# Redesigning a nanobody against a HigA family antidote protein

The target was a bacterial addiction module antidote protein of the HigA family.

Target sequence: MKTRDRRPTSVGEMLKEEFLLPLGLTQREFAEHLGLEVKAINRLVNNKTSISPIMALKIASALGTTPEFWMNLQIANDLWELKNSDIELPRPISA

Starting nanobody: QVQLVESGGGLVQAGGSLRLSCAASGFTFSISPVAWYRQAPGKEREWVAAILYSPDFTRYADSVKGRFTISRDNAKNTVYLQMNSLKPEDTAVYYCNVKLIQSPTSIGSYWGQGTQVTVSA

A model of the two together, with the target as the first chain:
Amino acid sequence: MKTRDRRPTSVGEMLKEEFLLPLGLTQREFAEHLGLEVKAINRLVNNKTSISPIMALKIASALGTTPEFWMNLQIANDLWELKNSDIELPRPISA
Amino acid sequence: QVQLVESGGGLVQAGGSLRLSCAASGFTFSISPVAWYRQAPGKEREWVAAILYSPDFTRYADSVKGRFTISRDNAKNTVYLQMNSLKPEDTAVYYCNVKLIQSPTSIGSYWGQGTQVTVSA
């Protein structure tokens, strides 16, 4: 199943464009605040990895959001990708 | 409803000081990062300072480091910008900004109306 819906903002785009840049934070500074290597933040910002629940907890705590917001965003992106792929889905179970 | 109101601007001579306030209603500052921006006539809005969830975690633009201090008073739902050693180059309208969750997958950006700071030579 393919959709014409616009691609949702990725977790990486959201983190970089709506939080880090407007707060004047580099990826290194943010990683240091979270007690993480800059590579971990860089991979997330560049969409090289999915956000995990523990990472969502840390980011939400630092940015004054909720971990559910970050996880919901990841889910929306993952479902959009699958709905715009050639995945073959099983038929409904008949009564 | 989310509302931000800046105050404390005015006319001051170079070397002087002002304290700006950003008062919030309709949401709780205590967990929200807050940023100050400024915009001089004919220029793009520029970032000045930010304070995160922890009141000890503050960030400043290079042009204001050592002169400006951002702080928050969560009991008053207010963020402050203490501006010392003011220069004519600091003349601008100053705005505060927050980002708040609007939906499970979207963020709203909220701005106050701004407060004018004018620094005379």

All structures and outcomes described here were computed with a structural model and, though plausible, remain unverified by measurement.

## The surfaces around target L23 and F69

Mutant P33R+I101R had far lower predicted affinity than the starting nanobody, the initial baseline. Binder P33, in CDR1, had rested against target L23 and L63, and binder I101, in CDR3, against target T65 and F69. The mutant could not be placed reliably, perhaps because long cationic side chains suited these largely nonpolar sites poorly.

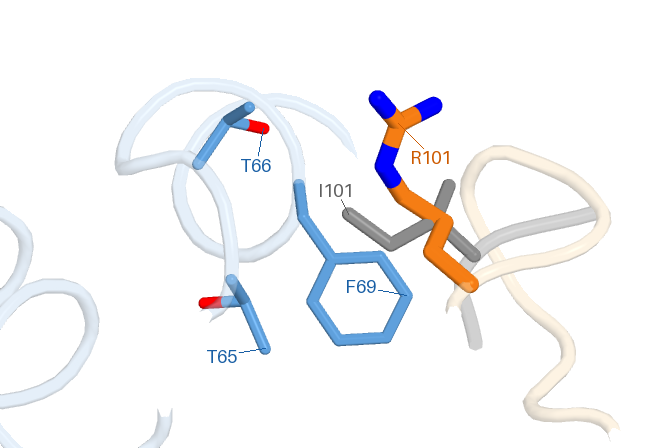
Binder I101R beside target T65, T66 and F69, with the old side chain gray, the new one orange and target residues blue. Only one of the repeated predictions is pictured each time, with dashes for its possible hydrogen bonds; the description keeps to bonds found in a majority of the models.

Following P33W+I107F, the nanobody was predicted to bind less tightly. Binder W33 kept target L23 but exchanged L63 for F19. In CDR3, F107 retained the isoleucine's contacts with target M14, F19 and F69 and added E18, while binder R59 reached target L23. Extra contacts apparently did not mean a better fit.

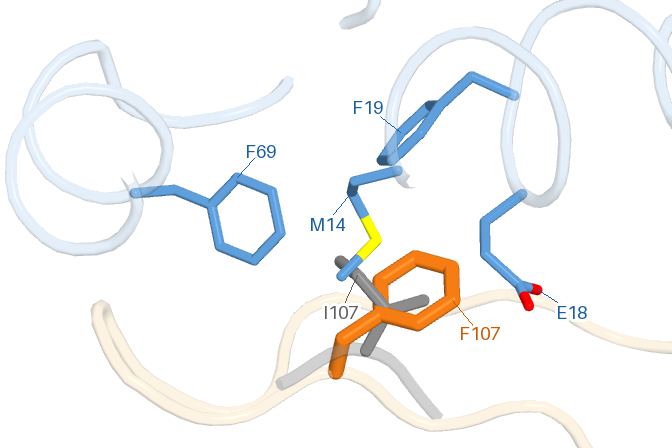
Binder I107F among target M14, E18, F19 and F69.

The prediction for P33Q+S106T was a probable loss in affinity. Binder Q33 hydrogen-bonded to the backbone of target E18 and, like tryptophan, traded L63 for F19. CDR3 position 106 only grazed target F69 with either side chain, making the loss of proline the likelier cause.

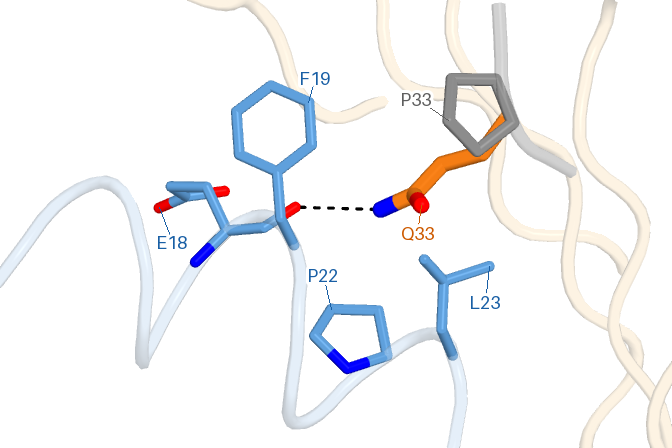
Binder P33Q near target E18, F19, P22 and L23, with the old binder superimposed on the new pose.

The model suggested that L52F+S106I left affinity far lower than before. Binder L52, in CDR2, had leaned on target L23, whereas binder S106 was peripheral. No dependable binding arrangement emerged, so crowding by the larger side chains remained a conjecture.

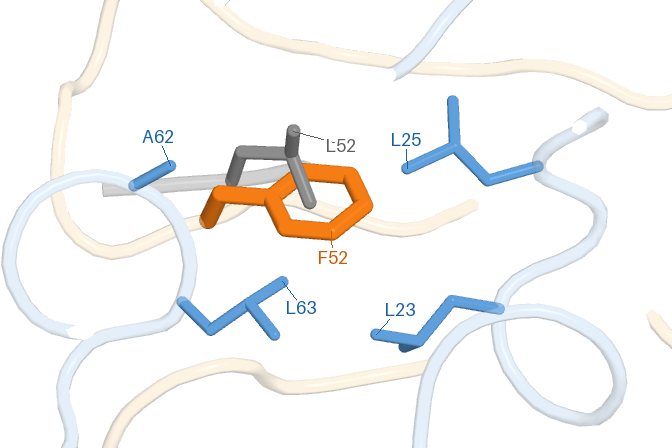
Binder L52F beside target L23, L25, A62 and L63.

Mutant R59L+I107G had far lower computed affinity than the baseline. Binder R59, in CDR2, had formed a salt bridge with target E29, hydrogen-bonded to the G24 backbone and touched L25. A leucine side chain could make neither polar interaction, and glycine left nothing to cover target M14, F19 and F69. Either loss might explain why no convincing complex formed.

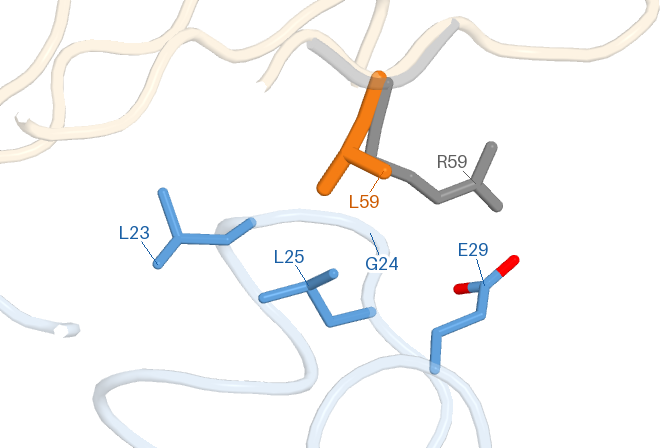
Binder R59L near target L23, G24, L25 and E29, with the mutant superimposed on the baseline pose.

Following I31M+T105P, binding was expected to weaken. In CDR1, I31 had skimmed target L63 and G64, while M31 skimmed only G64. CDR3 position 105 lay against target N72 and L73 both before and after. These small differences did not explain the decline.

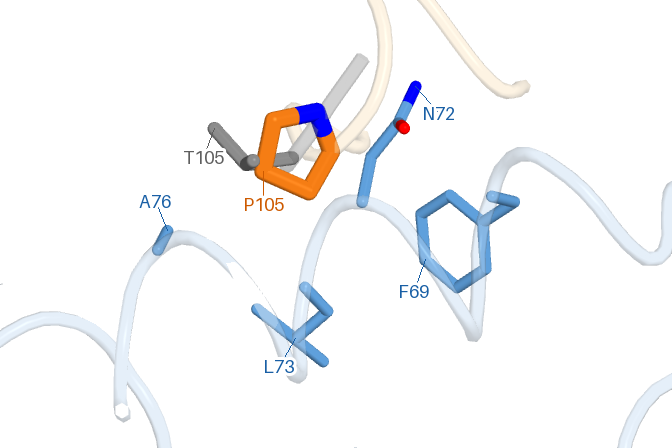
Binder T105P beside target F69, N72, L73 and A76.

For A50Y+I107Y, the model pointed to a large loss in affinity and gave no reliable placement. Binder A50, in CDR2, had sat directly against target L23, and binder I107 already reached target M14, F19 and F69. One or both sites may have lacked room for tyrosine.

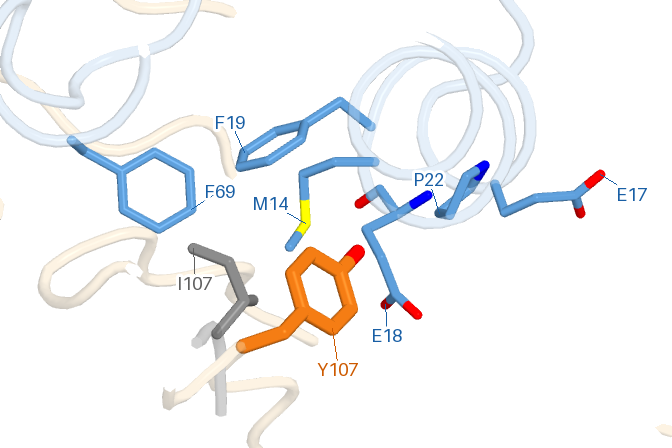
Binder I107Y near target M14, E17, E18, F19, P22 and F69, with the mutant superimposed on the baseline pose.

The model suggested that Y53I+I107W lowered affinity sharply, leaving the binding arrangement uncertain. Binder Y53, in CDR2, had made no consistent contact, so suspicion fell on the bulky tryptophan facing target M14, F19 and F69. Every aromatic at binder position 107 had accompanied a loss, although none was tested alone.

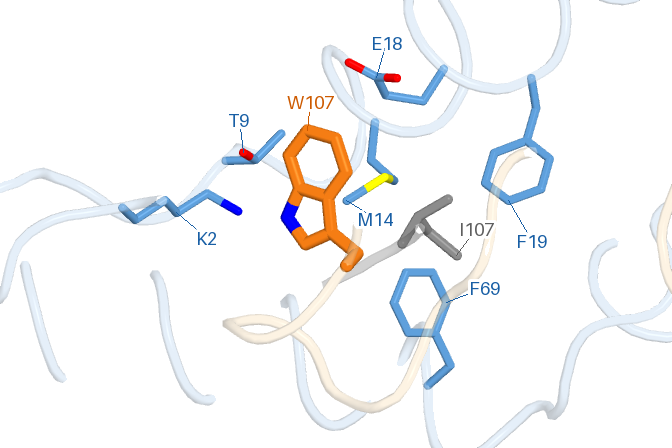
Binder I107W near target K2, T9, M14, E18, F19 and F69.

## The edges near target N72 and H33

Mutant S103F+P104I had about the same predicted affinity as the baseline. In CDR3, position 103 still only brushed target F69, and isoleucine took over the proline's contact with target N72. Added hydrophobic bulk seemed to offer little here, and the starting nanobody remained the baseline.

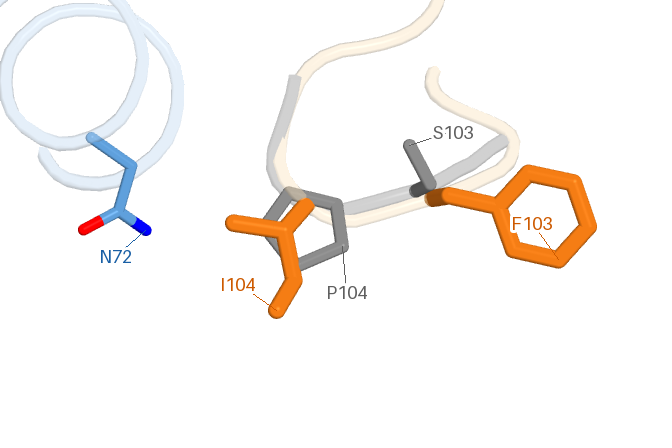
Binder S103F+P104I with target N72.

Following F57L+S103G, the nanobody was predicted to bind more tightly. In CDR2, L57 kept the contact with target H33, while binder G103 stayed marginal to target F69. The new contacts arose elsewhere: binder I31 settled against target G64, and binder Y53 against target A62. The smaller residues may have let the loops seat differently. Both substitutions entered the baseline.

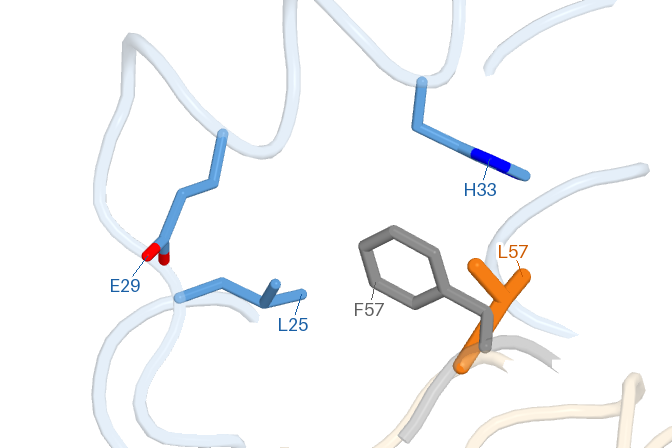
Binder F57L beside target L25, E29 and H33.

## Target E18, F19 and the G64–T66 loop

The computed verdict on K99T+I107V was a probable gain in affinity. In CDR3, K99 had formed a salt bridge with target E18 and touched F19 and P22. Threonine kept F19, lost P22 and replaced the salt bridge with a hydrogen bond to the E18 backbone. Binder V107 preserved the baseline's contacts with target M14, E18, F19 and F69. Compact branched side chains may have fitted more comfortably, and both were carried forward.

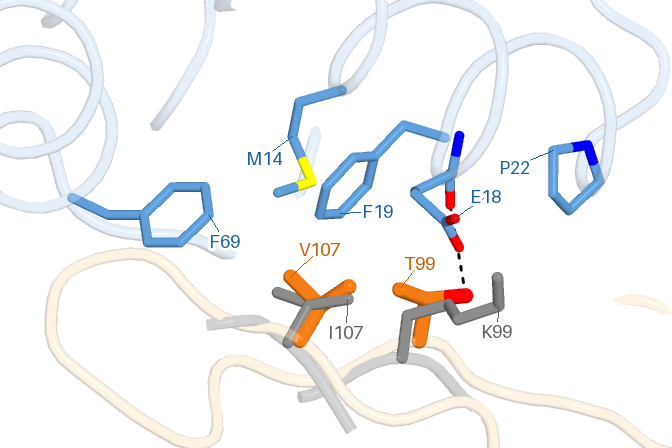
Binder K99T+I107V among target M14, E18, F19, P22 and F69.

The model suggested that I101L+S106Y left affinity far below this new baseline, with no trustworthy complex. Leucine's different branching could have disturbed the fit against target T65 and F69, or tyrosine could have been too large where binder S106 had only grazed F69.

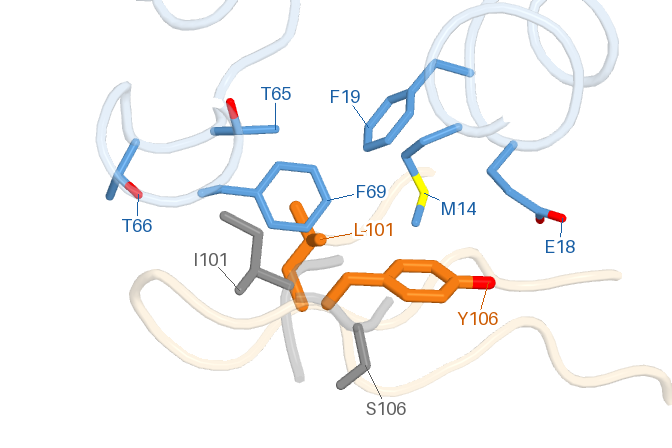
Binder I101L+S106Y near target M14, E18, F19, T65, T66 and F69.

Mutant S32H+D56S had lower modelled affinity than the baseline. Neither S32 in CDR1 nor D56 in CDR2 had engaged the target consistently. Binder H32 now touched target G64 and hydrogen-bonded to its backbone, while binder S56 stayed unengaged, so the contacts left the loss unexplained.

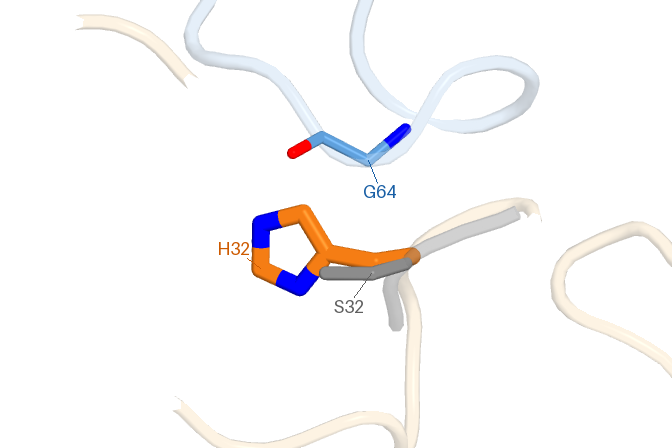
Binder S32H beside target G64.

Following Y53S+I101E, binding was expected to tighten. Binder S53 only skimmed target S61 and A62, giving up the tyrosine's firmer contact with A62. Binder E101 still lay against target T65 and F69, but also reached T66 and hydrogen-bonded to its backbone and side chain. Glutamate plausibly preserved packing through its methylene groups while its carboxylate accepted hydrogen bonds. This mutant became the baseline.

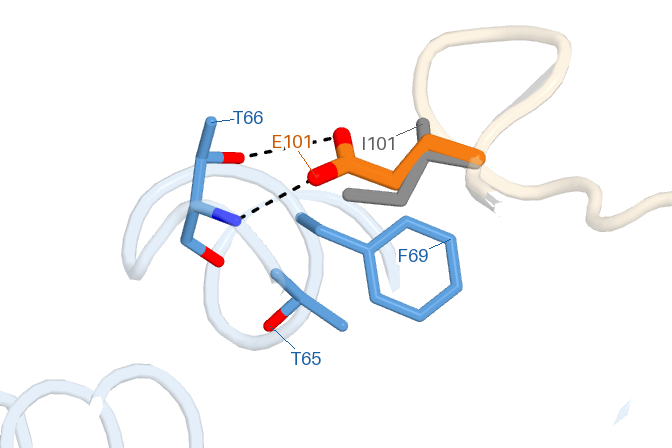
Binder I101E beside target T65, T66 and F69.

The prediction for E101R+T105F was a probable drop in affinity. Binder R101 lost target T65 and T66 and scarcely reached F69, consistent with a side chain that donates hydrogen bonds rather than accepting them. Binder F105 added target A76 to N72 and L73, and binder S53 hydrogen-bonded to the target S61 backbone, but these additions apparently did not compensate.

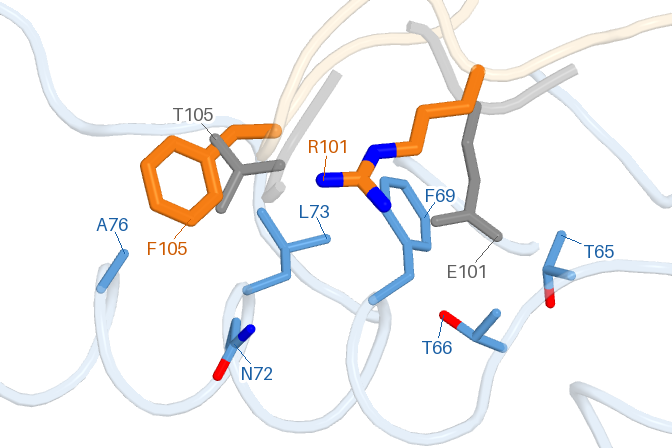
Binder E101R+T105F near target T65, T66, F69, N72, L73 and A76.

## CDR2 and the contacts with target L25 and T66

The model suggested that L52M+L57F left affinity about where it was. Binder L52 by now rested on target L25, and methionine touched L23 as well. The restored binder F57 kept target H33 and added L25. These positions seemed to tolerate some hydrophobic variation, and the baseline was unchanged.

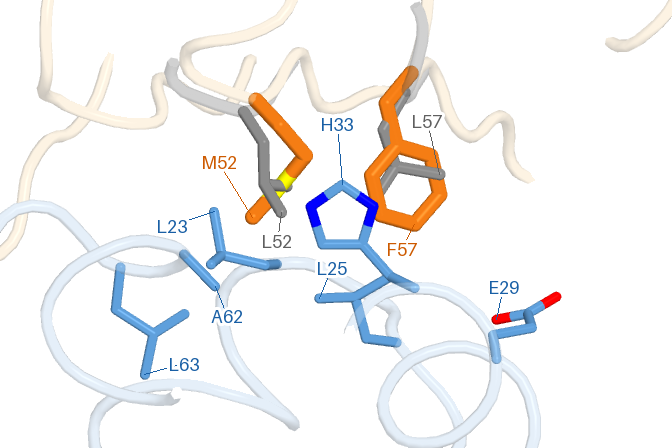
Binder L52M+L57F near target L23, L25, E29, H33, A62 and L63.

Mutant D56S+E101I had lower predicted affinity than the baseline. Binder I101 touched target T65 and F69 but lost the hydrogen bonds to T66, and binder position 56 again made no lasting contact. This supported a role for the glutamate without isolating it, since both mutants containing D56S had declined.

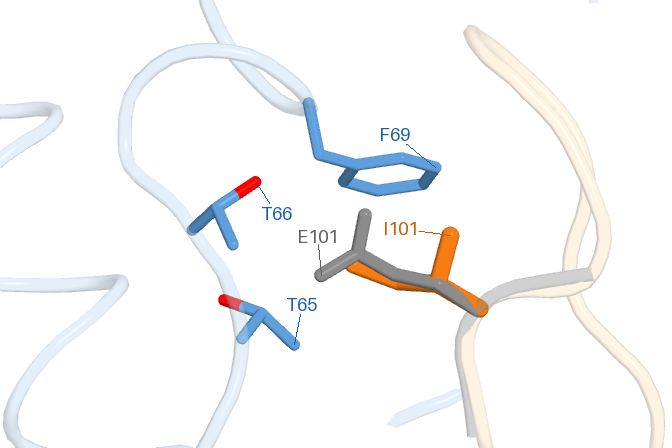
Binder E101I beside target T65, T66 and F69.

## The interface as a whole

The best design carried Y53S+F57L+K99T+I101E+S103G+I107V. Its predicted affinity far exceeded that of the starting nanobody, and its interface was modelled with confidence.

Final nanobody: QVQLVESGGGLVQAGGSLRLSCAASGFTFSISPVAWYRQAPGKEREWVAAILSSPDLTRYADSVKGRFTISRDNAKNTVYLQMNSLKPEDTAVYYCNVTLEQGPTSVGSYWGQGTQVTVSA

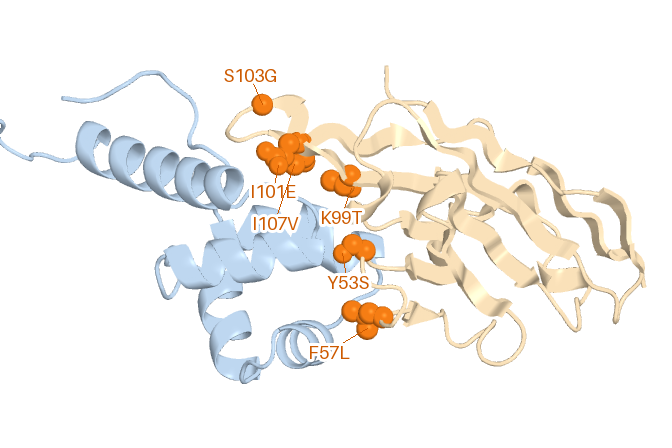
The final complex, with the target pale blue, the binder pale orange and side chains that differ from the start as orange spheres.

Because substitutions came in pairs, preferences at single positions were inferences. Around target L23 and L25, the predictions favored compact P33 and A50 in the binder, leucine or methionine at 52, and R59 to pair with target E29. Leucine or phenylalanine at binder position 57 covered target H33. Framework Y37 and W47, never varied, supplied a hydrogen bond to the target P22 backbone and packing against L23 and G24, respectively.

In CDR3, the predictions favored compact branched T99 and V107 against target F19, T105 against target N72 and L73, and a hydrogen-bond acceptor, E101, facing target T66. They disfavored mutants with larger residues at binder positions 33 or 50, aromatics or glycine at 107, arginine or leucine at 101, or added bulk at 106. Overall, they favored modestly sized side chains on the target's hydrophobic surfaces, with well-placed polar partners for T66 and E29.